# A nanobody interface with a winged helix-turn-helix domain

The target was a winged helix-turn-helix domain-containing protein from Comamonadaceae.

Target sequence: MIAPMQHSVSFLDALGHGMADKRIDILRQIGQGGSISQAARAVGVSYKAAWQALDTLTNLAGAPLVERVVGGVGGGGARLTPAGRQLLEAADAMRQM

Starting nanobody, numbered sequentially along the chain like the target: EVQLVESGGGLVQPGGSLRLSCTTSTSLSSLIEVGWYRQAPGKQRELVASIELDGRTNYADSMKGRFTISRDNARNTVFLEMNNLTTEDTAVYYCNALRPGRGFSSREYWGQGTQVTVSS

Computed backbone of the complex, before any changes:
Amino acid sequence: MIAPMQHSVSFLDALGHGMADKRIDILRQIGQGGSISQAARAVGVSYKAAWQALDTLTNLAGAPLVERVVGGVGGGGARLTPAGRQLLEAADAMRQM
Amino acid sequence: EVQLVESGGGLVQPGGSLRLSCTTSTSLSSLIEVGWYRQAPGKQRELVASIELDGRTNYADSMKGRFTISRDNARNTVFLEMNNLTTEDTAVYYCNALRPGRGFSSREYWGQGTQVTVSS
Repeated sequence: MIAPMQHSVSFLDALGHGMADKRIDILRQIGQGGSISQAARAVGVSYKAAWQALDTLTNLAGAPLVERVVGGVGGGGARLTPAGRQLLEAADAMRQM
Repeated sequence: EVQLVESGGGLVQPGGSLRLSCTTSTSLSSLIEVGWYRQAPGKQRELVASIELDGRTNYADSMKGRFTISRDNARNTVFLEMNNLTTEDTAVYYCNALRPGRGFSSREYWGQGTQVTVSS
């Protein structure tokens, strides 16, 4: 708990304190709906931009945050990894501060 | 490797119409986005229109209302319908596709281009 939370806070610091980031919003929407395409629409960015945002987040985190699943609707299904869920929990905790 | 083959270019009078086709060597469902770019002599390559995997379309502002992008997944083909053409639309039109790679990396592919010439 503490180590993953501390890594998530450092990572979120790199993205910007207390500010909503569209890349984090994309990740959140994937967790809710299981679709990168639907997440892109919900955030108001292109599918290409959502794809690039996930690449950026994954590189910054140093671990996969999203895994693709076969047979998803509208561009393949997706789900959060445990690291992705932990990052969202940390991001949501920071927003409540 | 993804191959993109454009067709449908040619010579047309101002006010005329053309329909460009781009056939992909892989399923359109395996591509993040397929689109059309154009490049006039001495100009930078610019987006004309694109269609995303989920069917969402994008148009450059100057093409709105005159150009329509669509696709036929069964034939692995993306179309650009161009209406009310002017000499300013004269360019080589290129098909472009974005294919997902490992993780969330991606790779771009370009066709050879098809010439569209609008001249009286």

All structures and binding outcomes described here were predicted by computation rather than measured.

## CDR3 and the patch around the target's Trp51

The first mutant changed phenylalanine 104 to glycine and serine 105 to glutamate in the binder's CDR3. Phe104 had rested against the target's helical residues Ile36, Trp51, Leu54 and Asp55 and the strand residue Val66, with a backbone hydrogen bond to Trp51. Ser105 had only grazed Trp51 and Asp55. The mutant was a poorer predicted binder than the starting design and could not be placed reliably. Losing the ring, or bringing an acid near Asp55, could each have been responsible.

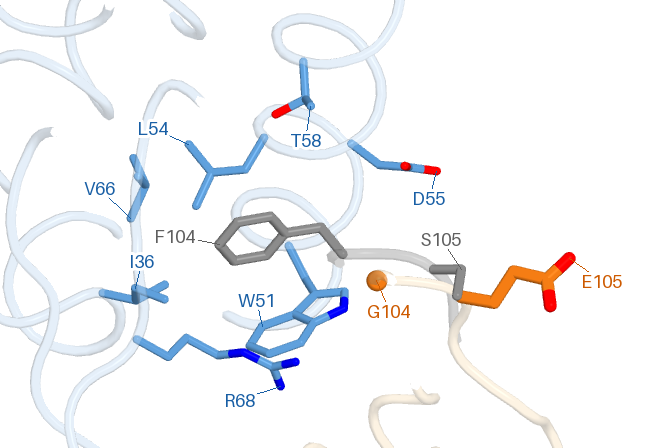
Phenylalanine 104 to glycine and serine 105 to glutamate, laid onto the earlier pose near the target's Trp51, Asp55 and Val66, with old side chains gray, new ones orange and target residues blue. The close-ups each come from a single predicted structure, whose polar contacts are dashed; a bond that most other predictions lack is treated as absent in the text.

At the same two positions, the next mutant changed phenylalanine 104 to histidine and serine 105 to leucine. This pair was computed to be unfavorable, and its binding geometry was again uncertain. Histidine is more polar than phenylalanine and may have suited the largely nonpolar patch less well, although its effect could not be separated from the leucine's.

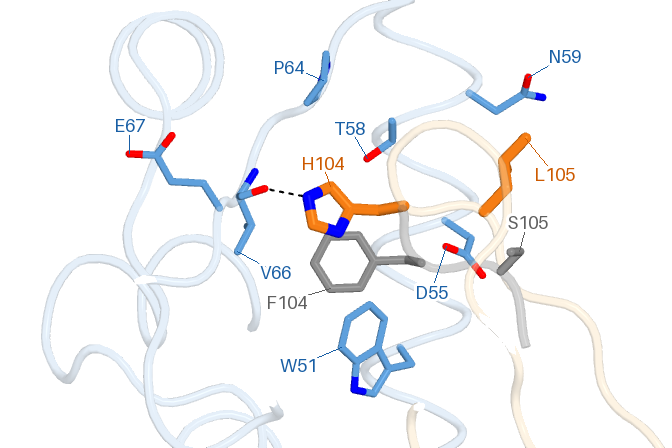
Phenylalanine 104 to histidine and serine 105 to leucine, with the target's Trp51, Asp55 and Val66.

## Contacts along the target's Tyr47 and Lys48

Another mutant of the starting design combined isoleucine 32 to serine in CDR1 with leucine 53 to valine in CDR2. Ile32 had lain against the target's Tyr47 and Trp51, and Leu53 against Tyr47 and Gly74. The result was a poorer predicted binder with no dependable pose. Both swaps shortened side chains beside Tyr47, so reduced nonpolar contact was a plausible cause.

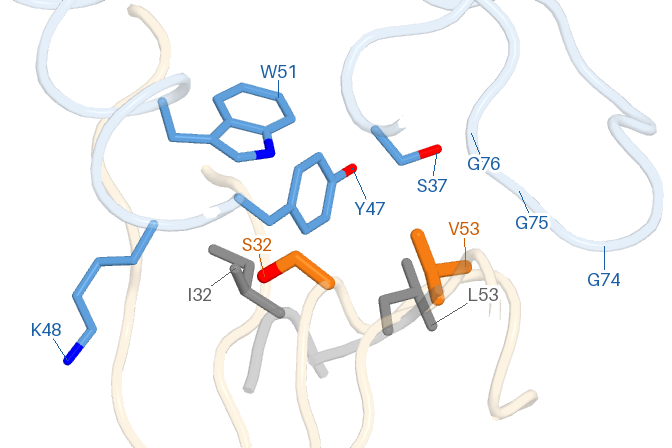
Isoleucine 32 to serine and leucine 53 to valine, near the target's Tyr47, Trp51 and Gly74.

In CDR3, serine 106 to isoleucine replaced a small polar residue that had just brushed the target's Trp51. The swap was computed to be favorable, and this mutant became the best design so far. Ile106 reached the target's Lys48, Trp51 and Gln52, all lightly. A nonpolar side chain may have suited the tryptophan ring, though such faint contacts explained little.

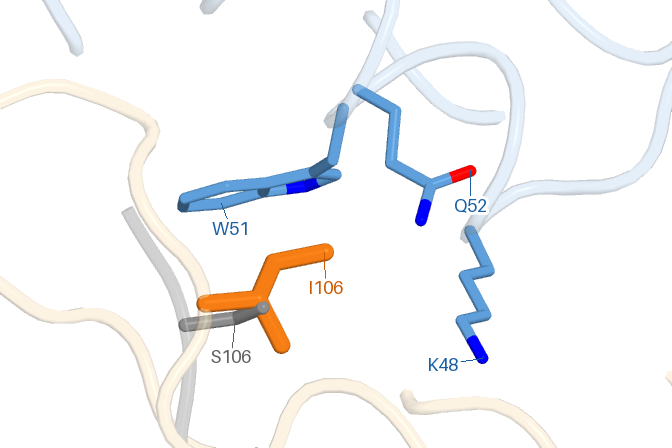
Serine 106 to isoleucine, with the target's Lys48, Trp51 and Gln52.

Isoleucine 106 to leucine then altered the shape of that lightly engaged side chain without changing its size. The mutant was a better predicted binder and was carried forward. Leu106 settled against the target's Lys48 and Trp51, perhaps because branching farther from the backbone gave it a closer fit. The pose also shifted: the binder's Glu33 met Tyr47, Glu52 hydrogen-bonded to Ser37, and Asp54 touched Gly75 while losing its salt bridge to Arg41.

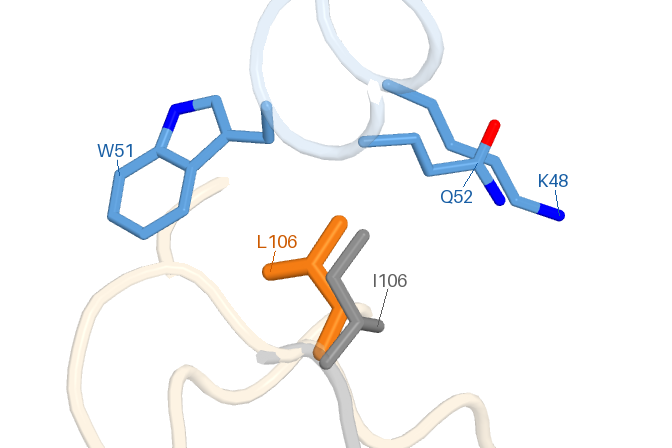
Isoleucine 106 to leucine, with the target's Lys48, Trp51 and Gln52.

## The aromatic and polar contacts of CDR3 and CDR2

On the Leu106 design, phenylalanine 104 to histidine was tested alone. The phenyl ring by then touched the target's Arg68 as well as Ile36, Trp51, Leu54, Asp55 and Val66. This was a far poorer predicted binder, and its placement was unreliable. The single swap suggested that a ring as such was insufficient, and that the patch preferred a larger, more hydrophobic one.

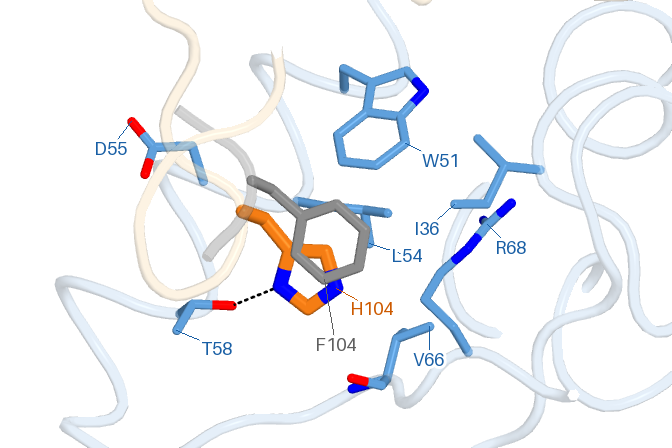
Phenylalanine 104 to histidine, among the target's Ile36, Trp51, Leu54, Val66 and Arg68.

Glutamate 52 to phenylalanine replaced a CDR2 residue that had hydrogen-bonded to the target's Ser37 and leaned on Tyr47. The swap was computed to be strongly unfavorable, and no trustworthy pose emerged. Phenylalanine could not have kept that hydrogen bond, and its rigid bulk may also have crowded the site.

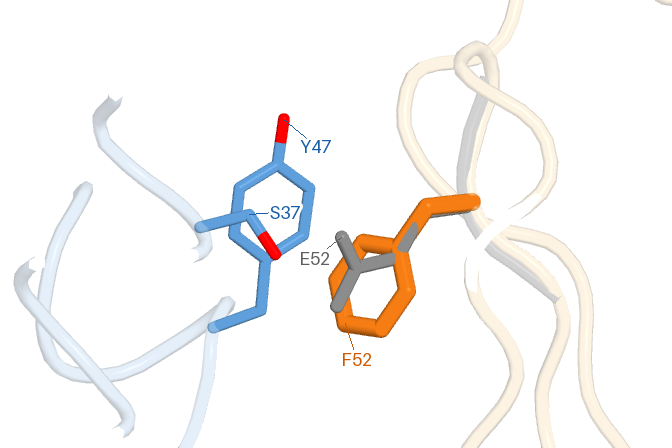
Glutamate 52 to phenylalanine, laid onto the earlier pose beside the target's Ser37 and Tyr47.

## CDR1 and CDR3 on the target's helical face

Glutamate 33 to serine was paired with leucine 106 to phenylalanine. In the best design so far, Glu33 had contacted the target's Tyr47, and Leu106 its Lys48 and Trp51. Together the swaps gave a much poorer predicted binder. Ser33 made no lasting contact, and Phe106 lay against Trp51 and Gln52. The binder's Glu52 lost its hydrogen bond to Ser37, and Thr57 and Asn58 lost theirs to Arg41. New bonds from Asp54 to Ser37, and from the Gly101 and Gly103 backbones to Arg68, apparently did not compensate.

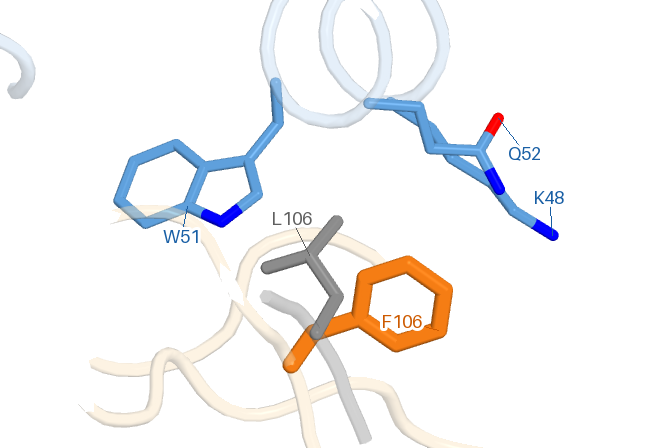
Leucine 106 to phenylalanine in the double mutant, with the target's Lys48, Trp51 and Gln52.

Leucine 106 to phenylalanine was next made by itself, at the same contact with the target's Lys48 and Trp51. It was computed to be about neutral, and leucine was retained. Phe106 kept both partners and added Gln52, while the binder's Asp54 left Gly75. The ring was therefore tolerated, which implicated the loss of Glu33, alone or in combination, in the preceding result.

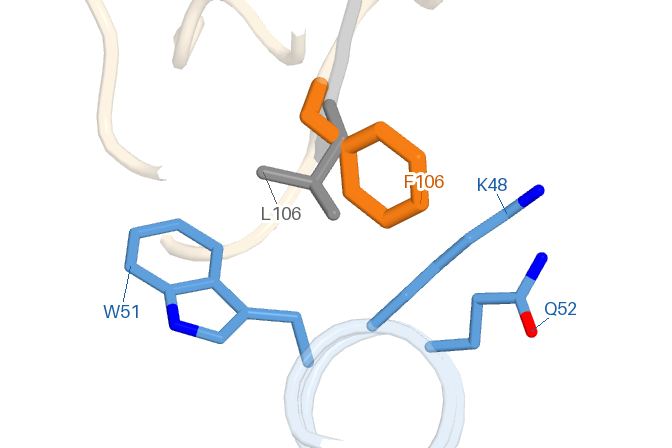
Leucine 106 to phenylalanine alone, with the target's Lys48, Trp51 and Gln52.

Proline 100 to arginine changed another CDR3 residue resting on the target's Trp51. This mutant was a poorer predicted binder. Arg100 still touched Trp51, but its positive charge came close to the target's Arg68, making repulsion a likely reason. The binder's Asp54 again parted from Gly75.

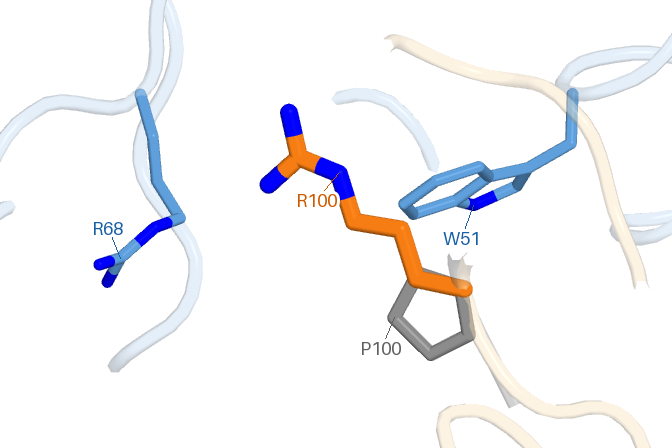
Proline 100 to arginine, with the target's Trp51 and Arg68.

The following mutant combined isoleucine 32 to tyrosine with leucine 106 to tyrosine. Both old residues had touched the target's Trp51, with Ile32 also meeting Tyr47 and Leu106 meeting Lys48. The combination was computed to be highly unfavorable. Tyr32 kept only Tyr47, Tyr106 contacted Tyr47 and Trp51, and the binder moved. Its Glu33 and Tyr37 formed hydrogen bonds with Lys48, but Glu33 and Glu52 left Tyr47, and Glu52 exchanged its Ser37 bond for contact with Ser46. The added bulk may have displaced the binder, though neither tyrosine could be singled out.

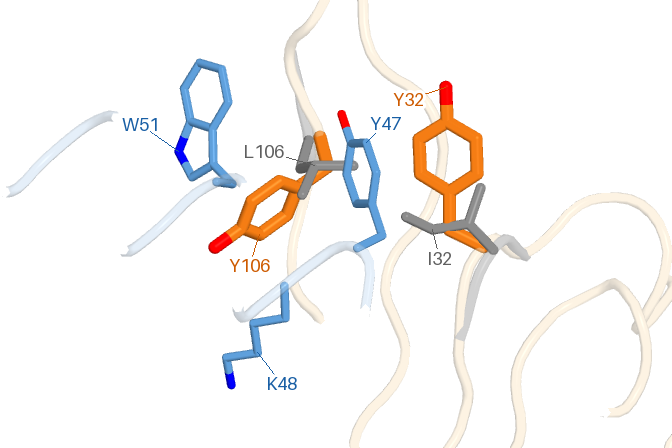
Isoleucine 32 to tyrosine and leucine 106 to tyrosine, with the old binder laid onto the new pose near the target's Tyr47, Lys48 and Trp51.

## The target's Arg41 and Lys48

Threonine 57 to glutamine in CDR2 was made together with glutamate 108 to arginine in CDR3. The backbone of Thr57 had hydrogen-bonded to the target's Arg41, and Glu108 had formed a salt bridge with Lys48. A far poorer predicted binder resulted. Neither new residue held a stable contact. In a shifted pose, the binder's Ile32 and Glu33 met Lys48, with Glu33 taking over the salt bridge, while Glu33 and Glu52 left Tyr47 and the Ser37 bond disappeared. Reversing a charge opposite a lysine was a plausible cause, but the swap at 57 may have contributed.

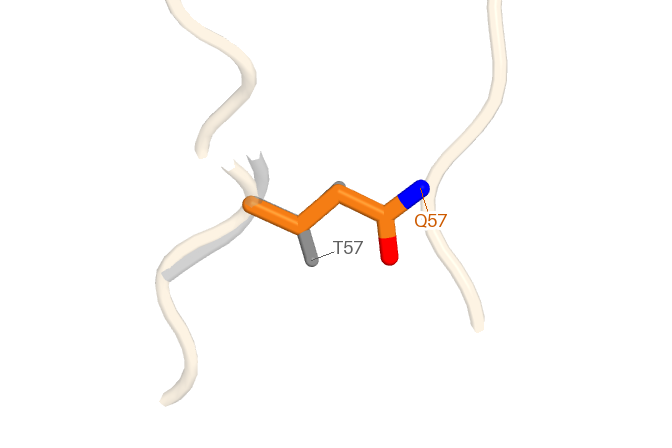
Threonine 57 to glutamine, with the old binder laid onto the new pose and no target residue close enough to be drawn.

## CDR3 between the target's Trp51 and Arg68

Phenylalanine 104 to leucine put an aliphatic side chain where the ring had spanned the target's Ile36, Trp51, Leu54, Asp55, Val66 and Arg68. It was computed to be very unfavorable. Leu104 kept most of these neighbors but no longer reached Ile36 or Asp55, and the binder's Asp54 lost Gly75. Taken with the histidine mutant, this suggested that the site needed both the hydrophobicity and the breadth of phenylalanine.

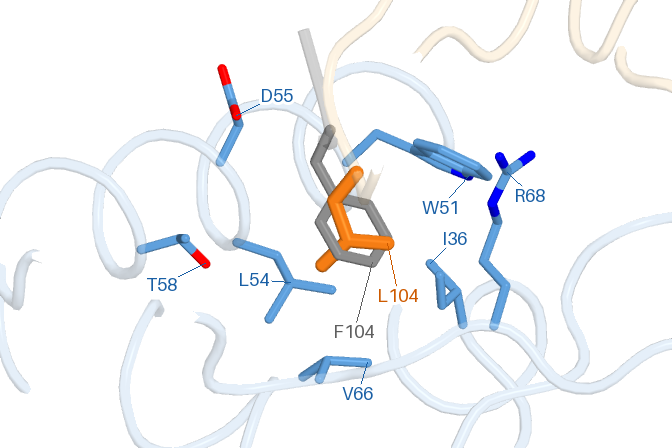
Phenylalanine 104 to leucine, among the target's Ile36, Trp51, Leu54, Asp55, Val66 and Arg68.

Proline 100 to alanine removed the ring that had lain against the target's Trp51. Predicted binding was essentially unchanged, and proline stayed. Ala100 preserved the contact, so the earlier arginine result probably reflected charge or size rather than a need for proline. The binder's Asp54 lost Gly75 here too, suggesting that this contact mattered little.

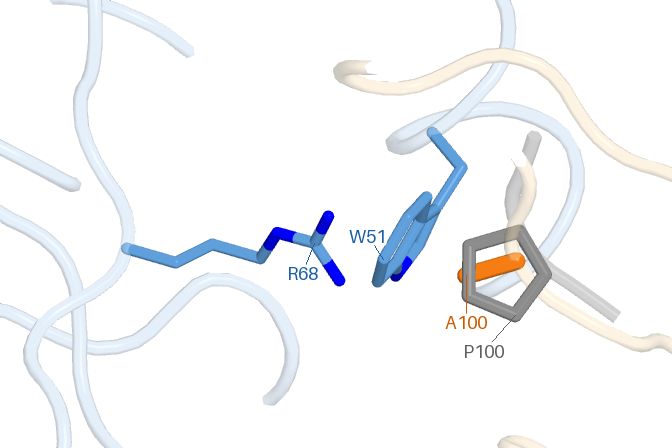
Proline 100 to alanine, with the target's Trp51 and Arg68.

Glycine 103 to histidine added a side chain where the binder had only skimmed the target's Trp51. The mutant was a poorer predicted binder. His103 touched the target's Thr58, the binder's Leu53 met Gly74, and Asp54 left Gly75. These contacts did not explain the result; glycine may have allowed a backbone shape that helped seat the neighboring Phe104.

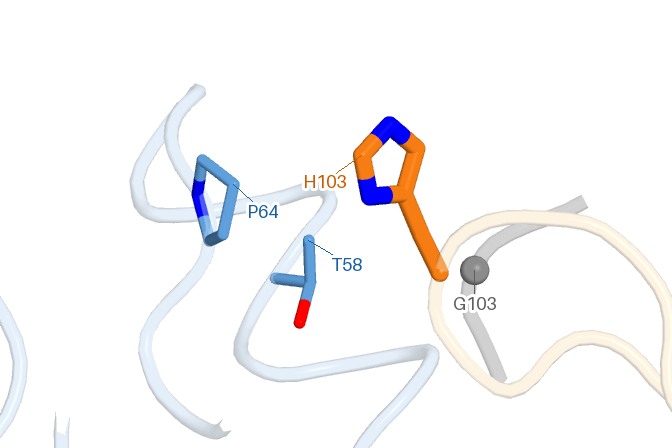
Glycine 103 to histidine, with the target's Thr58 and Pro64.

## CDR2 at the glycine-rich loop and CDR3 at the helix

In CDR2, leucine 53 to aspartate was combined with aspartate 54 to glycine. Leu53 had no persistent target contact in the best design so far, whereas Asp54 had lain against the target's loop residues Gly74 and Gly75. The pair was computed to be favorable and was adopted. Asp53 hydrogen-bonded to Tyr47 and formed a salt bridge with Arg68, while Gly54 lightly touched Val73 and Gly74. Moving the acid along by one position seemed to give it good partners, although glycine's flexibility may also have helped.

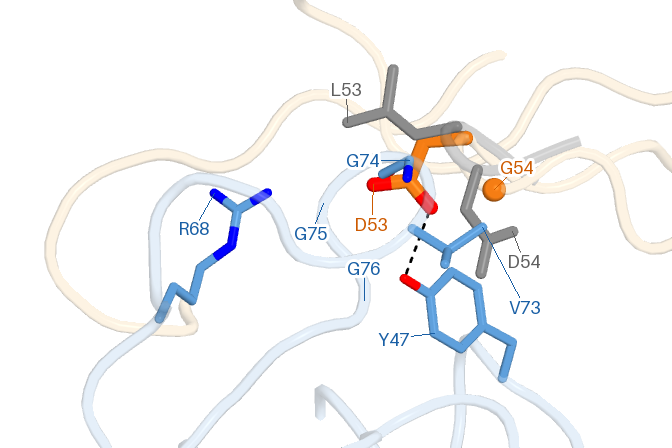
Leucine 53 to aspartate and aspartate 54 to glycine, with the target's Tyr47, Arg68 and Val73 to Gly76.

On this new background, leucine 106 to proline replaced the side chain lying against the target's Lys48 and Trp51. The swap was computed to be unfavorable. Pro106 retained only Trp51, and the pose shifted. The binder's Glu33 gained contact with Ser46 and hydrogen bonds to the backbone of Tyr47 and Lys48, but Ile32 lost Trp51, and Glu52 and Asp53 lost their interactions with Tyr47. Proline's short reach and constrained backbone were likely reasons.

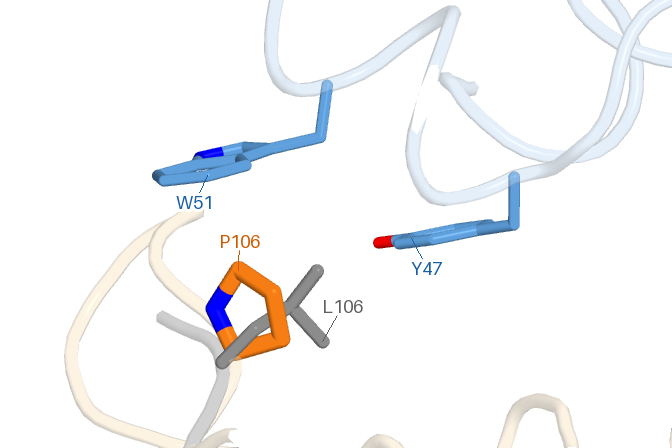
Leucine 106 to proline, with the old binder laid onto the new pose beside the target's Tyr47 and Trp51.

## The interface as a whole

The best design overall carried serine 106 to leucine, leucine 53 to aspartate and aspartate 54 to glycine. It was a far better predicted binder than the starting nanobody, and its interface was modelled with confidence.

Final sequence: EVQLVESGGGLVQPGGSLRLSCTTSTSLSSLIEVGWYRQAPGKQRELVASIEDGGRTNYADSMKGRFTISRDNARNTVFLEMNNLTTEDTAVYYCNALRPGRGFSLREYWGQGTQVTVSS

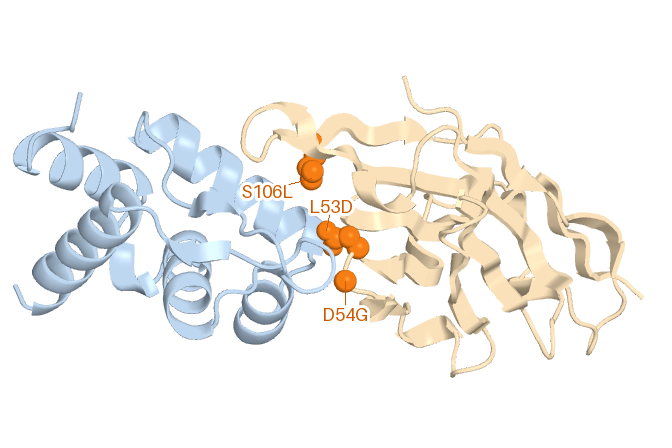
The final complex, with the target pale blue, the binder pale orange and side chains that differ from the start shown as orange spheres.

The predictions favored a nonpolar center around the target's Trp51. Binder position 104 was best served by phenylalanine, and position 106 by a sizeable hydrophobic residue, either leucine or phenylalanine. Position 100 accepted proline or alanine, and glycine was preferred to histidine at 103. Ile32 bridged the target's Tyr47 and Trp51, although it was never varied alone.

Around this center, the predictions favored acidic binder residues: Glu52 at the target's Ser37 and Tyr47, Asp53 at Tyr47 and Arg68 with Gly54 beside it, Glu33 against Tyr47, and Glu108 opposite Lys48. Of these, only Glu52 was tested by a single swap. The predictions argued against smaller or more polar residues at 104, phenylalanine at 52, proline at 106, paired tyrosines at 32 and 106, and positive charge near the target's Arg68 or, less certainly, its Lys48.